The target was a bacterial stress-response A/B barrel domain-containing protein. Its binding site ran along a helical stretch, through the following loop and onto neighboring strands.

Target sequence: MFRHVVMFTWTEDATEDQKAEVATRLRELPAVIGQLRDYVVGADAGINEGNFDFAVVADFDSPEDYLVYRDHPTHRAVIAEFIAPIVASRAAVQYAF

Starting minibinder, 76 residues: GLPFPRRQYRRIAEGLRRYADRLERSGRARDPRIARIARELRRNYERFLRAFRAGDDRAIEEAAEDLMRLAFQLIQ

Folding the sequences together gives this model.
Amino acid sequence: MFRHVVMFTWTEDATEDQKAEVATRLRELPAVIGQLRDYVVGADAGINEGNFDFAVVADFDSPEDYLVYRDHPTHRAVIAEFIAPIVASRAAVQYAF
Amino acid sequence: GLPFPRRQYRRIAEGLRRYADRLERSGRARDPRIARIARELRRNYERFLRAFRAGDDRAIEEAAEDLMRLAFQLIQ
């Protein structure tokens, strides 16, 4: 199995509707990208200060399947249309398990 | 035809231009790689606008794909 983990912070001017739409559009990807074995996204719960704002955990059978997801036109459009306008920072890690 | 509606490509291009603006304002642009990506995003946004105004679907798709590839170096 191969896991891709990414976290974002949003800009201060990001609206609640913009943030919610990121989650909505990402959750539509498993229906069109068969390589996603498990796909969980969500906003930070707000319990602790200093956390990132949003996380994606995506699981695949292999790194090759991750590359199909990475380069998938629907995924790229979601990033470009909904994430890029409001993202301030990003952190990511990927690992086999 | 285009893989996406023209209005979706326009939203994509405009969003990536705003991203390039934020990269340039954020001190991250002190990193030469990030500065280069921001400049290339702006150049390709102008290319997109010309293609969009001309109604040239092939050029619209090519410019939008180049914009997305540039941004993905930093977001994906």

All the structures and binding effects here came from computation, not measurement.

At the start, the binder's first helix lay against target A77, A80, E81 and the A84 to V87 loop, while its third helix and tail reached target F8, R76, I79 and R90. Each step changed the best design so far, the incumbent, and its replacements were carried forward only if it beat that design.

Here's the takeaway for F4Y/R11Y: predicted binding deteriorated. Binder F4 had rested on target A77, and binder R11 had formed a salt bridge with target E81. Tyrosine cannot supply that charge, but the variant could not be placed reliably, leaving the cause uncertain.

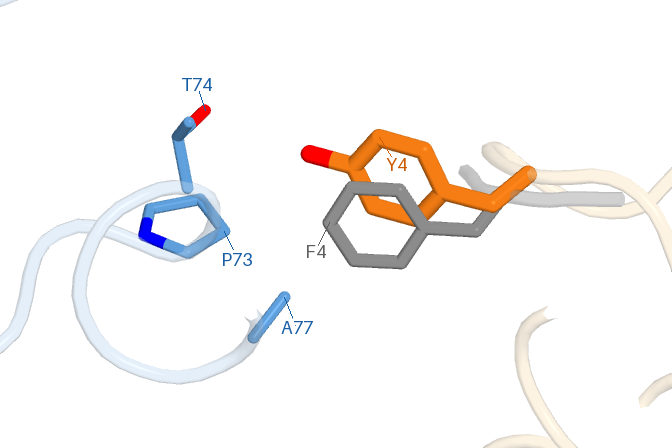
F4Y, laid onto the earlier pose, with the old side chain gray, the new one orange and target P73, T74 and A77 blue. The close-ups each come from a single predicted structure, whose polar contacts are dashed; the text goes by what most predictions agree on, which may be fewer bonds.

Our model suggested that R28K/F72A greatly enhanced recognition of the target, making it the incumbent. In a binder loop, K28 turned a glancing contact with target A88 into a backbone hydrogen bond. On helix 3, A72 gave up most of the phenylalanine's packing against target R76 and I79, while binder R69 settled against that arginine. The new bond, relief from crowding or both may have helped.

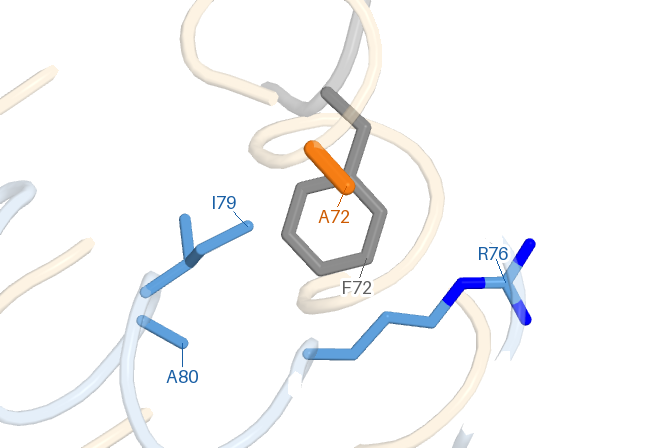
F72A beside target R76, I79 and A80.

When R11M/I75V was applied, computed binding went down sharply. Methionine lost the salt bridge to target E81. Near the end of helix 3, valine, one carbon smaller than isoleucine, still reached target F8, I79 and I83 but no longer A84 or V87. Either loss could have mattered.

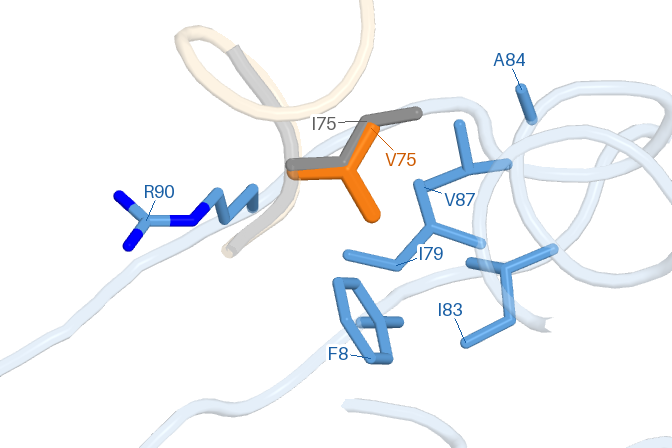
I75V among target F8, I79, I83, A84, V87 and R90.

Modelled binding after R11I/M68W/I75Q deteriorated badly. Binder I11 offered target E81 packing in place of a salt bridge, and the bulky W68 leaned on target R76 and I79. Polar Q75 abandoned the hydrophobic patch around target F8. The whole binder shifted, so the blame could not be divided.

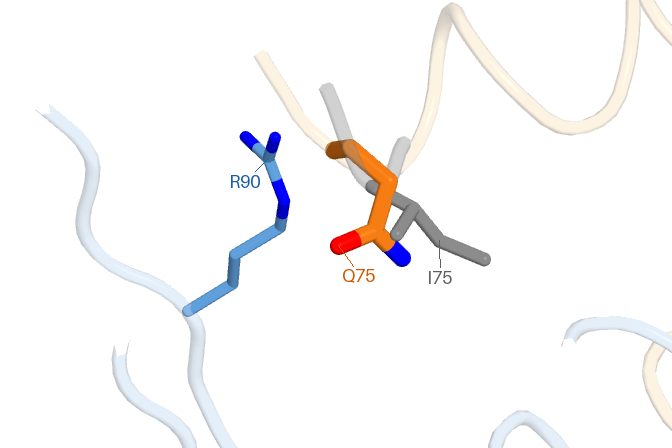
I75Q near target R90, with the old binder laid onto the new pose.

Engineered into the incumbent, L16V/I34V tightened predicted binding, and both replacements stayed. On helix 1, V16 touched target A80 as leucine had, while position 34 on helix 2 remained out of steady contact. The contacts did not explain the gain.

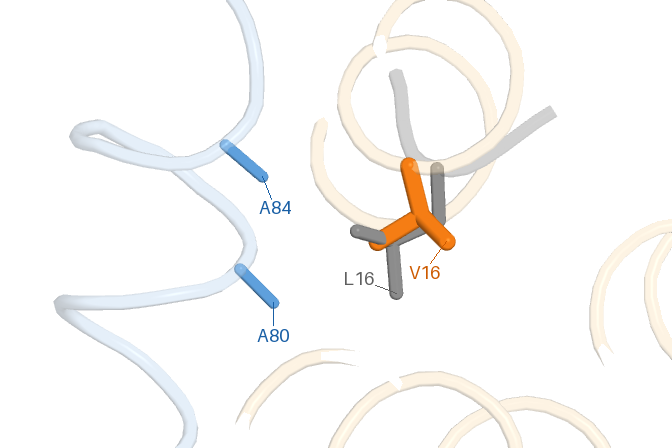
L16V beside target A80 and A84.

With P3L/E46R/A59G introduced, binding was expected to stay about the same, so the incumbent stood. L3, in the binder's opening loop, only grazed target P73. The other replacements, on helices 2 and 3, had no lasting target contact before or after.

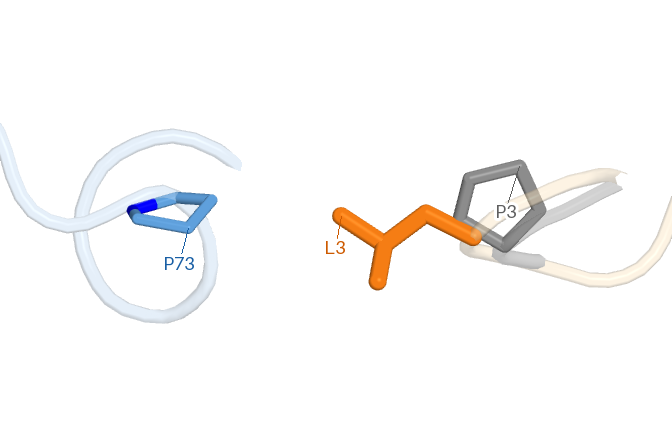
P3L near target P73.

The takeaway for I12Y/R22H was a steep fall in predicted binding. Binder I12 had lain against target E81, while binder R22 had touched target T11 and hydrogen-bonded to the backbone of A84, P85 and V87. Histidine probably lacked the reach to do likewise, though no trustworthy pose emerged to check this.

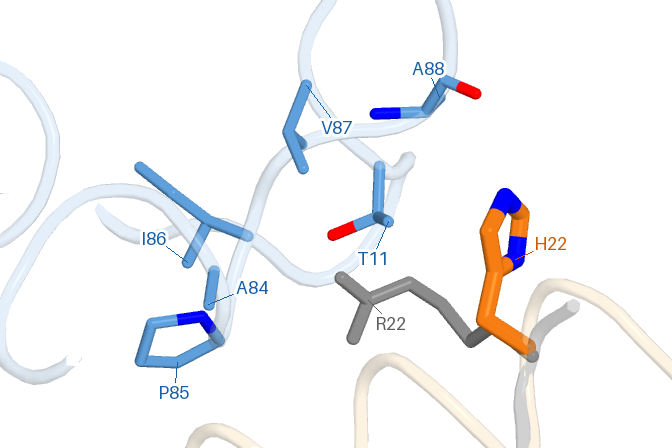
R22H, laid onto the earlier pose, near target T11 and A84 through A88.

The model indicated that P3L/G15S/Q73E enhanced recognition, and this became the incumbent. Binder L3 now nestled against target P73, S15 on helix 1 firmed up glycine's faint contact with target P85, and binder I12 reached target A77. Binder position 73 stayed off the interface. P3L had already appeared in a neutral step, so its own contribution was unclear.

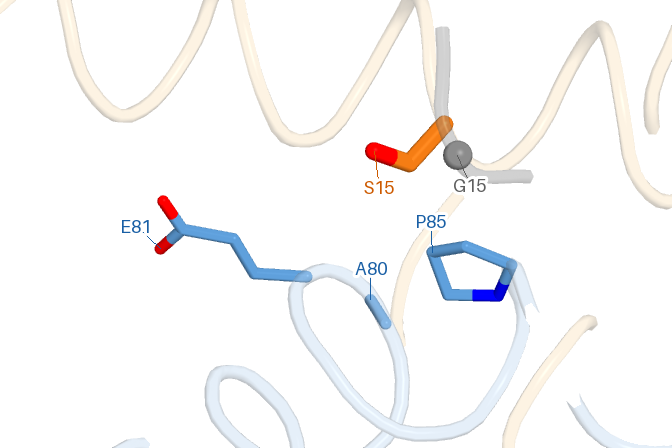
G15S beside target A80, E81 and P85.

Applying Q8Y/R22L/K28I sent computed binding far down. Binder Y8 kept a hydrogen bond to target E81, but L22 merely leaned on target A88, and I28 lost contact. Hydrocarbon side chains cannot donate hydrogen bonds, so letting go of the target's backbone was a likely cost.

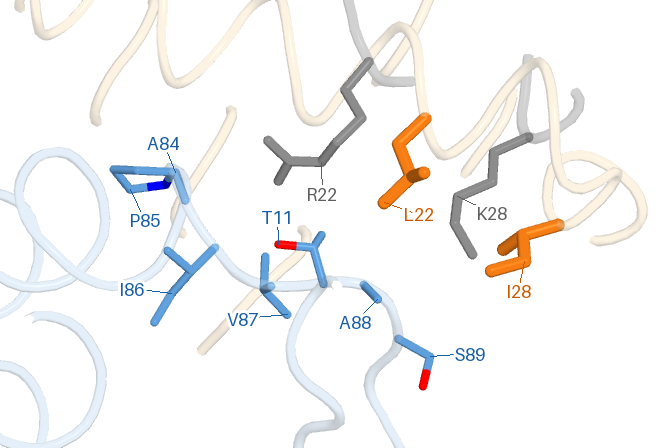
R22L/K28I near target T11 and A84 through S89.

After M68L/L74P, predicted binding deteriorated. Binder L68 kept methionine's contacts with target R76 and A77 but lost A80. Binder P74 only brushed target R90, as leucine had, although proline may have strained helix 3. Binder Q8 also lost its hydrogen bond to target E81.

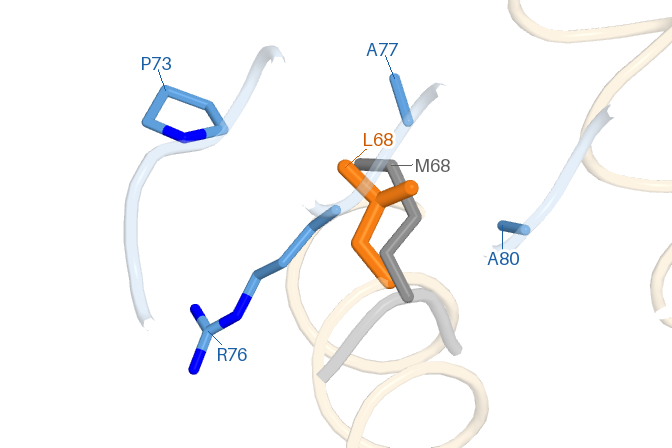
M68L beside target P73, R76, A77 and A80.

Built into the incumbent, L2M/L41M/R42K tightened modelled binding and was carried forward. None of these positions, in the opening loop and helix 2, steadily touched the target in either design. The effect may have been indirect, since binder I12 gained packing on target A80 and binder Q76 a hydrogen bond to target Y66.

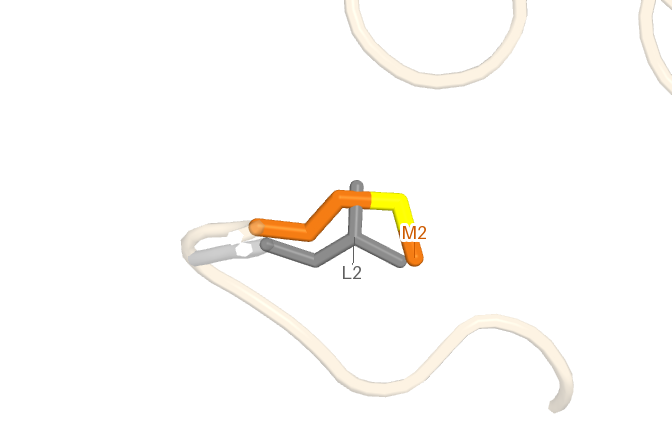
L2M, with no target residue close enough to draw.

Once K28N/A72Q/L74V was introduced, binding was predicted to weaken greatly. The shorter N28 lost the bond to target A88, and V74 remained marginal at target R90. Binder Q72 gained hydrogen bonds to target R76 and the R70 backbone, yet binder I12 and V16 both left target A80. New hydrogen bonds did not guarantee a better design.

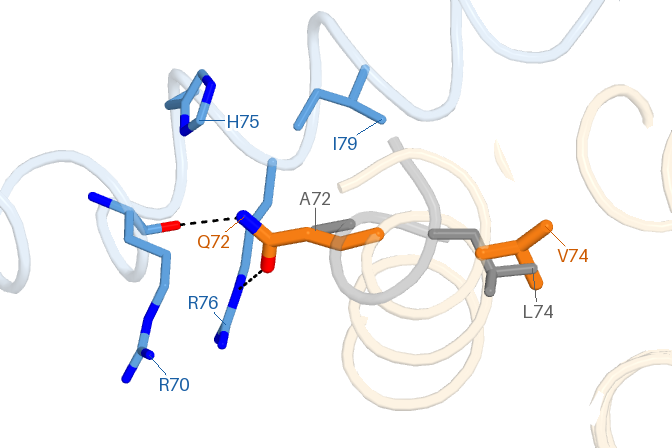
A72Q/L74V near target R70, H75, R76 and I79.

For R22M/L74W/I75S, the takeaway was much poorer computed binding. M22 lost arginine's bonds to the target loop, and small, polar S75 vacated the patch around target F8. Despite its size, W74 only skimmed target R90. Two likely anchors had gone at once.

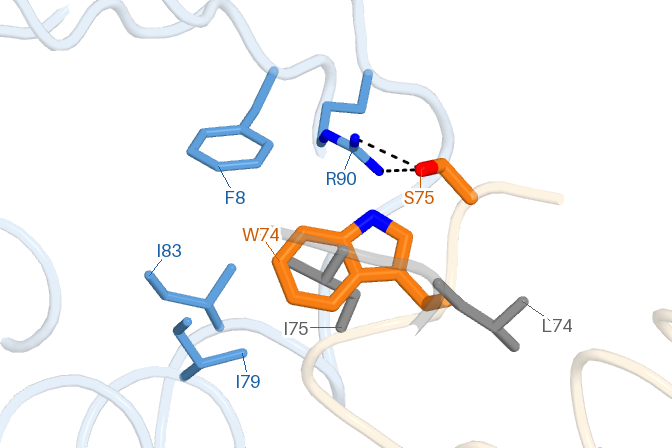
I75S/L74W near target F8, I79, I83 and R90, with the old binder laid onto the new pose.

Our model suggested that R11K/S15P/Q76M severely hindered recognition. K11 kept the positive charge but touched target E81 without a salt bridge. P15 sat against target P85, though it may have distorted helix 1. At the binder's tip, M76 traded the hydrogen bond to target Y66 for packing on target V6, F8, H75 and I79.

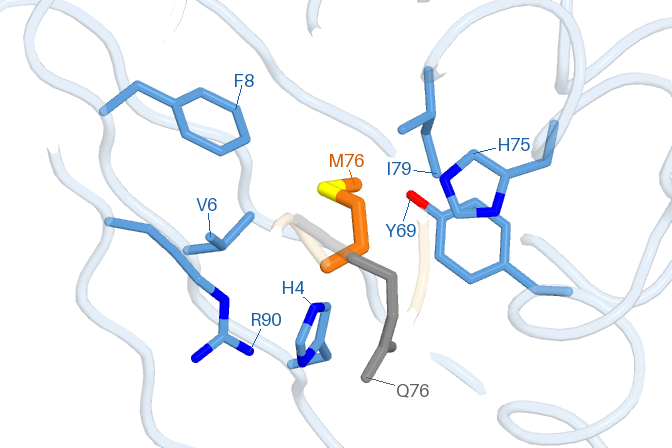
Q76M among target V6, F8, H75, I79 and R90.

With I12L/Q76L applied, predicted binding went down. Binder L12 held target A80 and E81 but lost A77. Binder L76 gained packing on target H75 and I79 but could not bond to Y66. As with methionine, extra hydrophobic contact at the tip may have been a poor exchange for glutamine's amide.

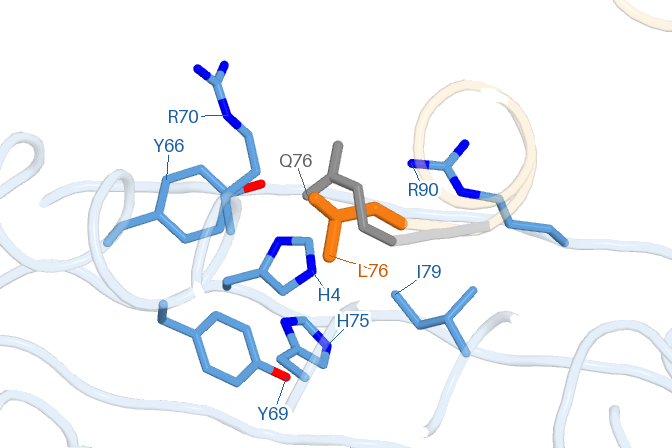
Q76L among target Y66, R70, H75, I79 and R90.

Computed binding after F4Y/R11M declined. Binder Y4 kept target A77 but lost P73, and uncharged M11 let go of target E81. Binder L3 and I12 shed packing too. Both steps containing F4Y also removed the salt bridge, so tyrosine's own effect remained unknown.

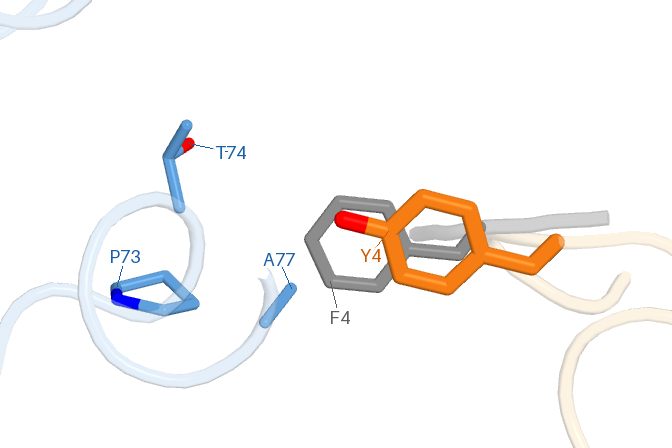
F4Y beside target P73, T74 and A77.

Placed in the incumbent, I12T/R22S loosened predicted binding markedly. Threonine retained target E81 but lost A77 and A80, small nonpolar surfaces suited to isoleucine. Serine made no steady contact and was presumably too short to reach the loop that arginine had held.

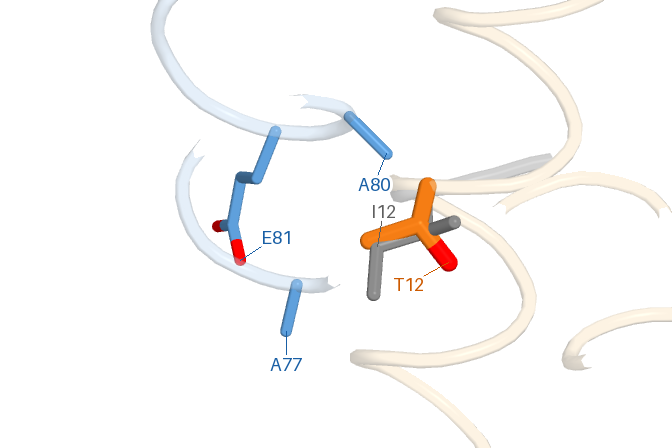
I12T beside target A77, A80 and E81.

Introducing R11K/K28H/A72D was expected to weaken binding substantially. K11 scarcely reached target E81, while H28 preserved the backbone bond to target A88. Binder D72 formed a salt bridge with target R76 but also sat near the negative target D71, which may have offset the attraction.

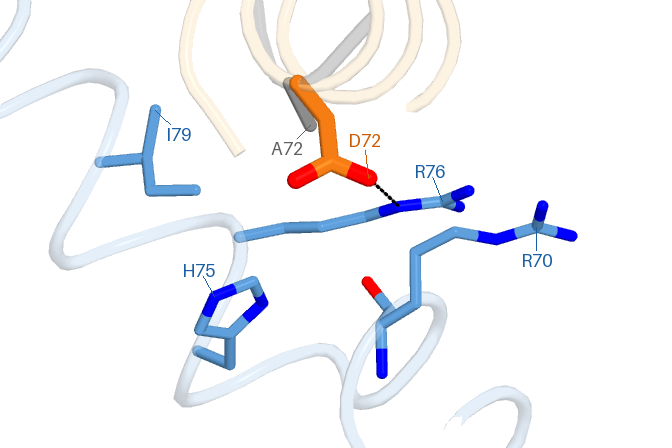
A72D near target R70, H75, R76 and I79.

The takeaway for R22N/L74D was weaker modelled binding. N22 only grazed target T11 and P85, losing the backbone bonds, which suggested that polarity without reach was insufficient. D74 stayed peripheral at target R90, and neighboring binder I75 lost contact with target I83.

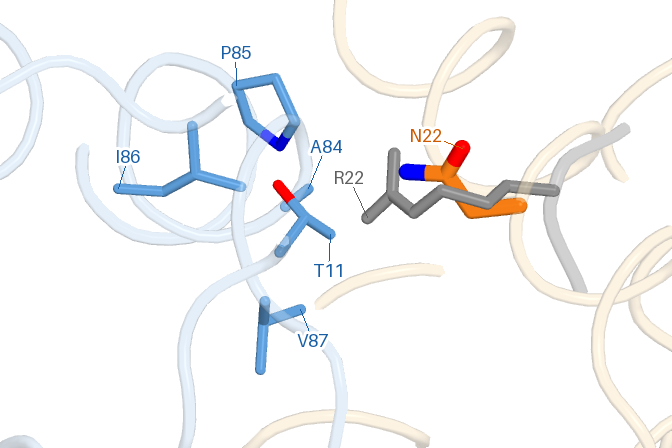
R22N near target T11 and A84 through V87.

The best design overall carried L2M/P3L/G15S/L16V/R28K/I34V/L41M/R42K/F72A/Q73E. It was predicted to bind far better than the start, with a confidently modelled interface.

Final sequence: GMLFPRRQYRRIAESVRRYADRLERSGKARDPRVARIAREMKRNYERFLRAFRAGDDRAIEEAAEDLMRLAAELIQ

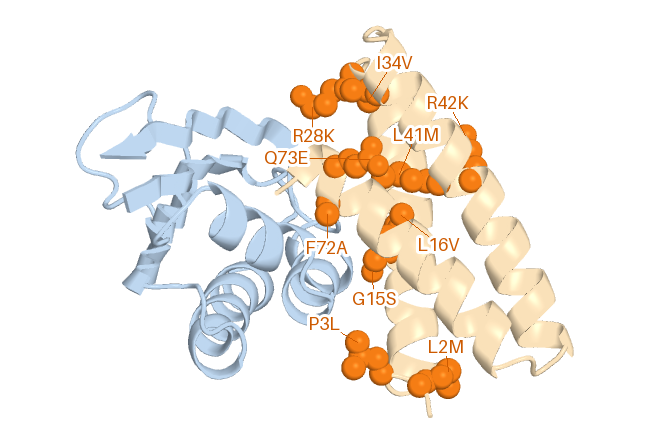
The final complex, with the target pale blue, the binder pale orange and side chains that differ from the start as orange spheres.

The predictions favored a binder that gripped the target's backbone from A84 to A88 with long hydrogen-bond donors, R22 and K28, and met target E81 with Q8 and R11. They favored isoleucine at binder position 75 for the hydrophobic patch around target F8, and glutamine at the tip for target Y66. Binder L3, F4, I12, V16 and M68 supplied nonpolar cover along the target helix, Y19 covered target A84 and V87, and a small alanine sufficed at binder position 72.

Because replacements always came in groups, these preferences remained inferences. Predicted binding suffered in designs that replaced binder R11 or R22, made I12 or I75 smaller or polar, enlarged A72, made the tip hydrophobic or put proline into an interface helix.